Side-chain requirements of a minibinder for a Streptomyces primase/polymerase domain

A surface that mixes hydrocarbon with charge poses a double problem: a binder must cover the nonpolar groups without stranding the charged ones away from water. The largely helical site considered here, on the DNA primase/polymerase bifunctional N-terminal domain-containing protein from Streptomyces, sets phenylalanine, leucines and isoleucine among arginines and glutamates. All structures and outcomes below are model predictions, plausible but untested by experiment.

Target sequence: MRHPIPWPAAGPAALACGNTFDAVRVAEHHARAAISRLEAFGLGRRVGAVLAHHDQVYFFVPPARDDAEPWPDLVRYCGAGSFVTVPPRHHTHRGPGGLRWLKVPVLSDEPCLSEPLILRTTLEVLRTHLHPRDEPSTPHVKGSPSPGPRGRSTPDGAMRLTPLVDT

Starting binder, 78 residues: SRSREAIERLKRELRELLREPEYEDEESFVGLMAFVLYNFQLDEEGKREIIALAAEFSGKSEEEVRRLFEEKIREVLQ

Predicted starting complex, target first:
Amino acid sequence: MRHPIPWPAAGPAALACGNTFDAVRVAEHHARAAISRLEAFGLGRRVGAVLAHHDQVYFFVPPARDDAEPWPDLVRYCGAGSFVTVPPRHHTHRGPGGLRWLKVPVLSDEPCLSEPLILRTTLEVLRTHLHPRDEPSTPHVKGSPSPGPRGRSTPDGAMRLTPLVDT
Amino acid sequence: SRSREAIERLKRELRELLREPEYEDEESFVGLMAFVLYNFQLDEEGKREIIALAAEFSGKSEEEVRRLFEEKIREVLQ
Repeated sequence: MRHPIPWPAAGPAALACGNTFDAVRVAEHHARAAISRLEAFGLGRRVGAVLAHHDQVYFFVPPARDDAEPWPDLVRYCGAGSFVTVPPRHHTHRGPGGLRWLKVPVLSDEPCLSEPLILRTTLEVLRTHLHPRDEPSTPHVKGSPSPGPRGRSTPDGAMRLTPLVDT
Repeated sequence: SRSREAIERLKRELRELLREPEYEDEESFVGLMAFVLYNFQLDEEGKREIIALAAEFSGKSEEEVRRLFEEKIREVLQ
């Protein structure tokens, strides 16, 4: 039996990482670029709950996904010992500090988690585009097009943040 | 090397992911595999291994799956 994530009902609560989820924190513009890239390949359904707070975004992933492969350094990985402040599930308008769901967690008892393979891969591509000469230790793939920097002007606000989870 | 470990891990994770019913749908399968080929940093050997995995999983030839993935990547880049 999986233990559901105890989403708060009345107001913001701190949820502990390390048991039923860990969190991947990035700057909002990186999150938007990552989601846009995943949606272009039809992988938007593999993005779980998405939380905004200040100018940071949190993706929720299965626990212990920092053990085997490092996340790119644009990520703050939140594992065991960390907490994430979340609002009630219905809270999609801006709260204090901009706290809100950009993609609402699924209403079922099961966790709404992002697939780590595709999320990490996308974020690594974004890191590489920021620092083309500072490649990770993985081999460079010659056939990969470089779409160029996206950090300043992703005019495509077509990230379907609110309607991606229709519960 | 680290490259070899990364490719073996990728293949293992892909096999697990492809078991999900969503990937019985060809469009979903092509999207996932094209995403991996385009976005994961693979050398030519790694690309060949991922193409071979895709062909084995789908029952299609390597030439056919390569064509499908290249078409999908072109759609994404336009």

Initially, the binder's first helix lies along target L117, and the following loop offers E20 and E22 to target R46. Binder F35, in the second helix, sits among target L38, F41, L43, I118 and T121, while V76, in the fourth, meets target A40 and F41. Each step applies substitutions to the current lead, the best design so far, and every substitution refers to the binder.

1. The predicted effect of R9E, E13Q and A34K on binding is strongly detrimental. Reversing the charge at position 9 removes a salt bridge to target E69, although Q13 still touches target L117. K34 puts a long, charged chain against target F41, and the binder moves, losing contacts made by its L32, K72 and V76. Either charge change could be responsible.

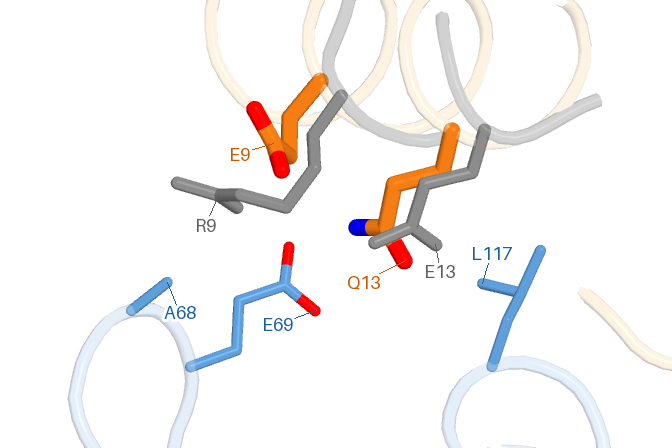
E13Q and R9E near target A68, E69 and L117, with old side chains in gray, new ones in orange and target residues in blue. Dashes in these pictures mark polar contacts in a single prediction; a bond that most other predictions lack is treated as absent in the text.

2. After R2P, F35W and Y38T, the computed affinity is lower. Position 2 gives up only a marginal contact, and T38 still meets target F41. W35 keeps the phenylalanine's neighbors and adds a hydrogen bond to target T122, but binder L14 parts from target L117. The larger indole may be accommodated only by displacing the binder.

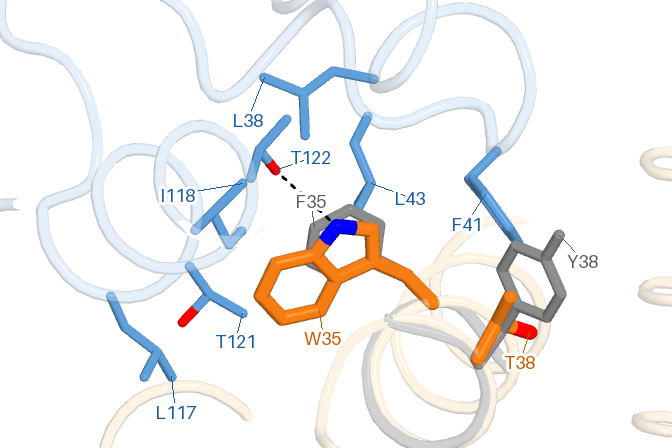
F35W and Y38T with target L38, F41, L43, I118, T121 and T122.

3. The L32M and F40L variant is expected to bind less tightly than the current lead. Methionine in the second helix reaches target I118 as well as L43, and the loop leucine retains target T121. These local contacts do not explain the decline, though binder L14 again leaves target L117 as the complex rearranges.

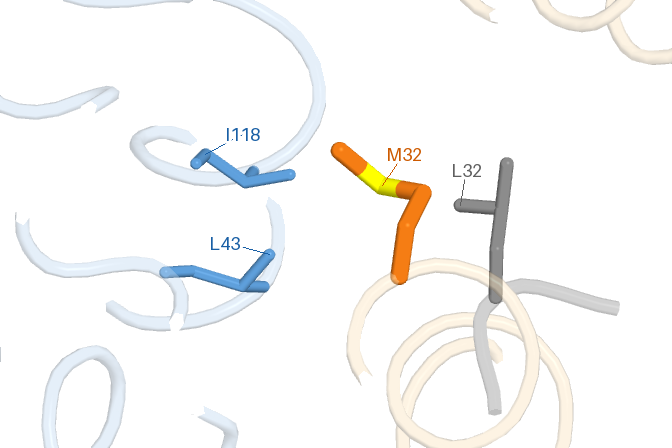
L32M beside target L43 and I118.

4. This step examines Q41H and V76R, for which the prediction is greatly reduced binding. Loop position 41 only grazes the target in either form. R76 stays against target A40 and F41 but brings a positive charge close to target R37, making repulsion at a formerly nonpolar contact the likelier cause.

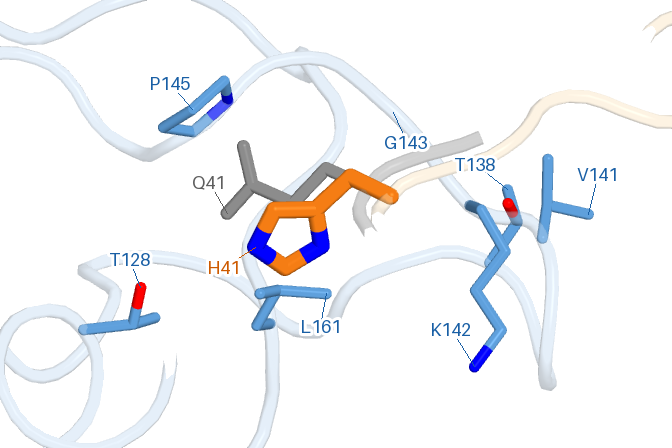
Q41H with target T128, V141 and surrounding residues.

5. With L17S and F35H, modelled binding worsens. Serine in the first helix is too short to preserve the leucine's contact with target E115. H35 hydrogen-bonds to target T121 but loses target L38 and I118, and the salt bridge from binder E20 to target R46 disappears. New polar contacts apparently compensate poorly for these losses.

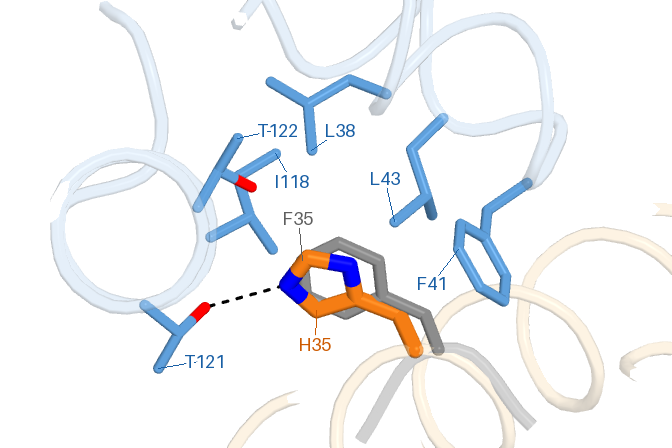
F35H among target L38, F41, L43, I118, T121 and T122.

6. The computed effect of R2M, F40P and K47R is roughly neutral. Neither M2 nor R47 engages the target consistently. Proline exchanges the phenylalanine's contact with target T121 for V125 and T128, while binder N39 loses its hydrogen bond to target R37 and binder Y23 gains one to target R46. The lead is unchanged, but an aromatic ring at position 40 appears dispensable.

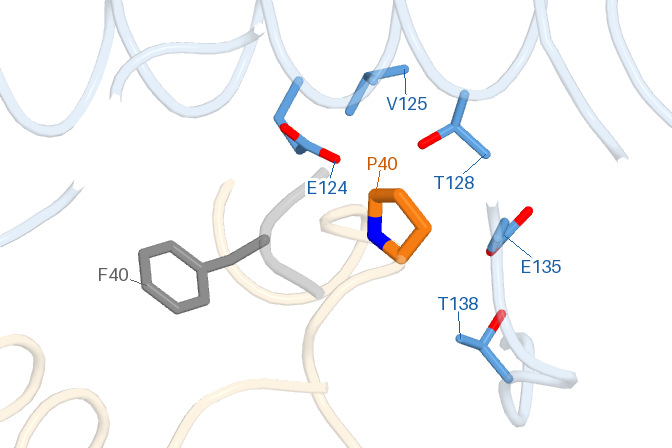
F40P near target E124, V125 and T128, with the old binder superimposed on the new pose.

7. After E20Q, F35W and Y38F, the predicted affinity is much lower. Glutamine reduces the salt bridge with target R46 to a hydrogen bond, and F38 stays against target F41 without the tyrosine's hydroxyl. W35 again hydrogen-bonds to target T122, and again belongs to a poorer variant. Lost charge pairing and excess bulk are both plausible causes.

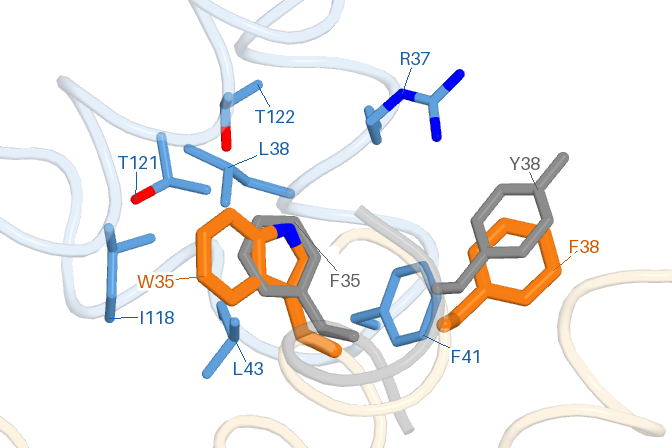
F35W and Y38F with target R37, L38, F41, L43, I118 and T122.

8. The E20Y and V76M variant should, by the model, bind far less tightly than the current lead. Tyrosine lies against target R46 but cannot pair with its charge. Methionine keeps target A40 and F41, although binder K72 loses F41. Together with step 7, this suggests that the acid at position 20 matters, though neither step isolates it.

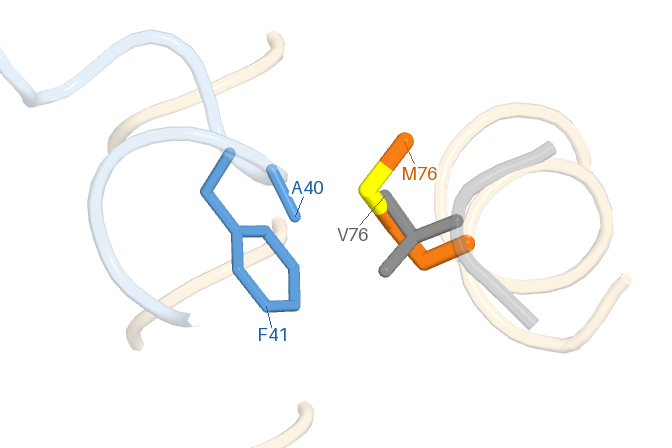
V76M against target A40 and F41.

9. For F35L, Y38D and F40Y, the prediction is enhanced binding. L35 releases target T121 but retains L38, F41, L43 and I118, so a smaller nonpolar group evidently covers this patch. D38 forms a salt bridge with target R37 while still touching F41, and Y40 adds a hydrogen bond to target R120. Binder Y23 also bonds to target R46, as it does in several poorer variants. Improved complementarity to the arginines is a reasonable explanation, but credit cannot be divided. All three substitutions pass into the new lead.

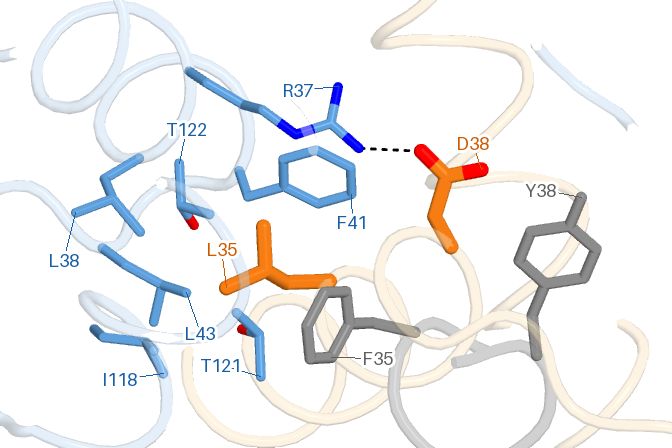
F35L and Y38D with target R37, L38, F41, L43 and I118.

10. With R9I, E22V and V76I, modelled binding holds at about the same level. I9 forfeits the salt bridge to target E69, and V22 those to target R45 and R46, while I76 preserves the contacts with target A40 and F41. These ion pairs seem dispensable, unless the slightly larger isoleucine at 76 offsets their loss. The substitutions are not retained.

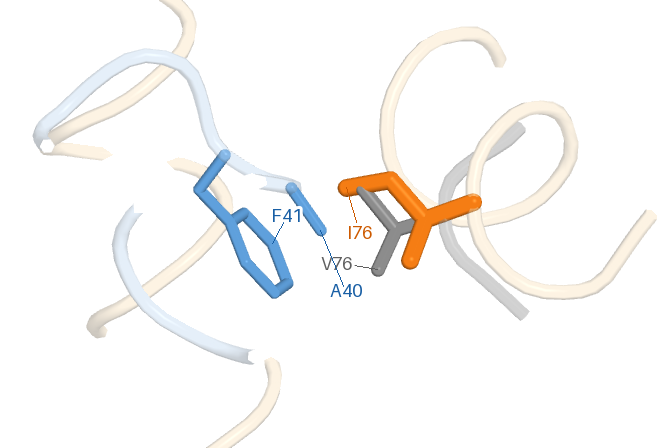
V76I against target A40 and F41.

11. The predicted effect of L10Y, A34L and N39A is severely detrimental. The model cannot place this variant reliably, so only the former contacts can be discussed. In the lead, binder L10 meets target L117, binder A34 meets target F41, and binder N39 hydrogen-bonds to target R37 and T122. Larger groups may crowd the first two positions, and alanine cannot reproduce the amide's bonds.

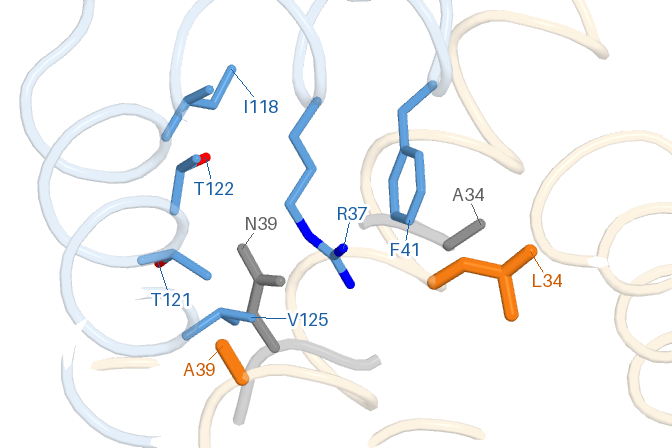
N39A and A34L with target R37, F41, T121, T122 and V125.

12. After E13D and L14P, the computed affinity is far lower, and no dependable binding geometry emerges. Both original residues lie against target L117, and binder E13 also pairs with target R120. Aspartate shortens that reach, while proline, lacking a backbone amide hydrogen, probably disrupts the first helix.

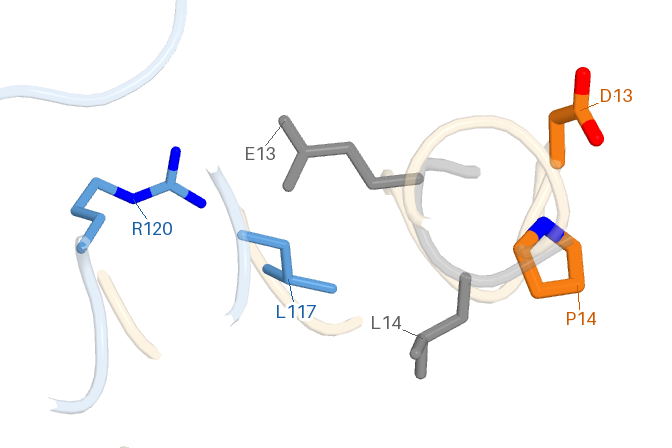
E13D and L14P near target L117 and R120, with the variant superimposed on the earlier design's pose.

13. The E13D and Q41N variant is expected to bind about as well as the current lead, which stays in place. D13 loses the salt bridge to target R120 but still touches L117, and position 41 makes no persistent contact before or after. Since E13D is tolerated here, L14P is the probable cause of the decline in step 12.

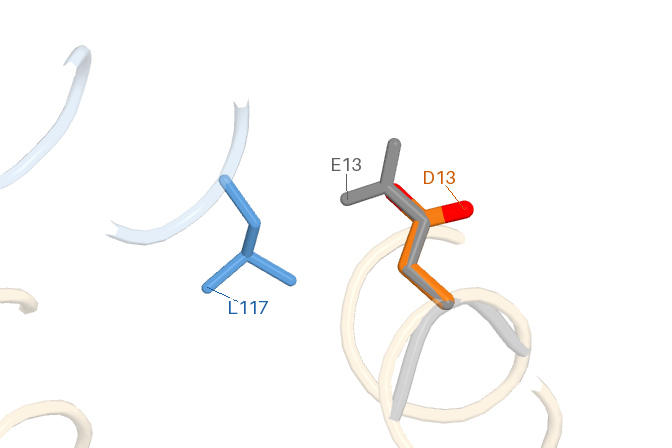
E13D beside target L117, with the old binder superimposed on the new pose.

14. For L14A and L17F, the prediction is sharply reduced binding. Alanine scarcely reaches target L117. F17 touches L117 as well as target E115, but binder L10 loses L117 and binder E22 loses its salt bridge to target R45. Bulk one helical turn away seemingly cannot replace the leucine at position 14.

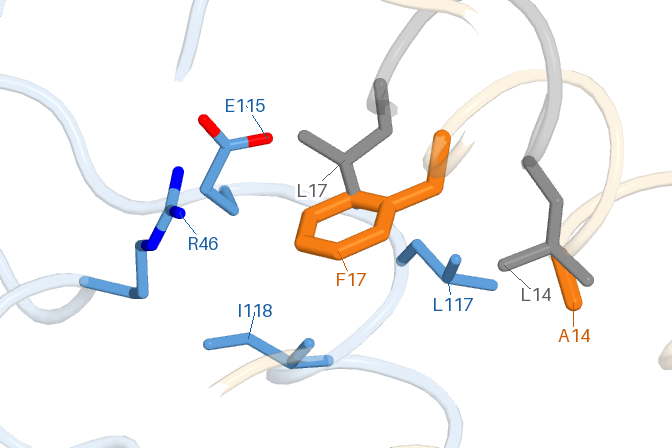
L17F and L14A with target R46, E115, L117 and I118.

15. With A34G and Y40P, modelled binding improves. Glycine largely withdraws from target F41, and proline gives up target R120 and T121 for slight contact with V125 and T128. Binder N39 exchanges its hydrogen bonds to target R37 and T122 for one to target E124. Direct contacts do not explain the gain, but less bulk at 34 and a more constrained loop may let the binder settle better. Both substitutions are kept.

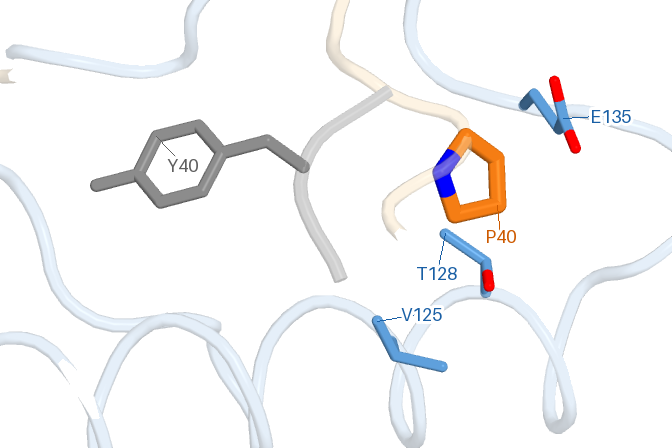
Y40P near target V125, T128 and E135, with the old binder superimposed on the new pose.

The design from step 15 is the best overall. It differs from the start by A34G, F35L, Y38D and F40P, is predicted to bind better, and has a confidently modelled interface.

Final binder: SRSREAIERLKRELRELLREPEYEDEESFVGLMGLVLDNPQLDEEGKREIIALAAEFSGKSEEEVRRLFEEKIREVLQ

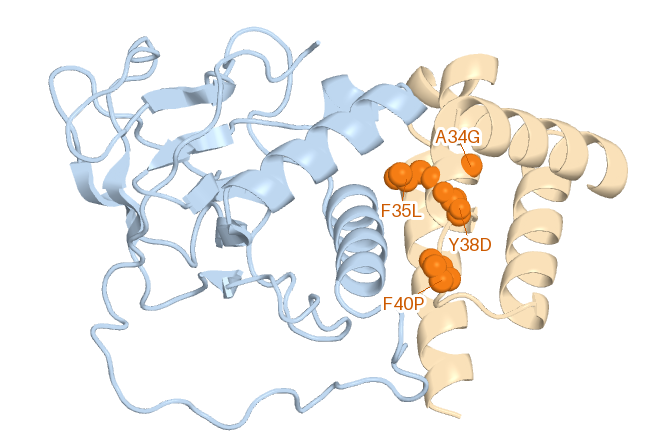
The whole final complex, with the target in pale blue, the binder in pale orange and side chains that differ from the start as orange spheres.

Because substitutions were always combined, preferences at single positions remain inferences. The predictions favor moderately sized nonpolar groups on the target's hydrophobic patches: leucine at binder position 35 against target L38, F41, L43 and I118, valine or isoleucine at 76 against target A40 and F41, and leucines at 10, 14 and 17 along target L117 and E115, with L14 the best supported of the three. Around these, they favor acids at binder positions 20 and 38, facing target R46 and R37, and retention of asparagine at 39, finally paired with target E124. Glycine at 34 with proline at 40 suits the best design, whereas the salt bridges from binder positions 9, 13 and 22 appear negotiable.

The predictions argue against tryptophan or histidine at 35, large side chains at 34, arginine or methionine at 76, loss of the charge at 20, and shortening or helix-breaking substitutions at 14. An added hydrogen bond is not in itself a sign of improvement: this site appears to reward a close nonpolar fit bordered by well-placed negative charge.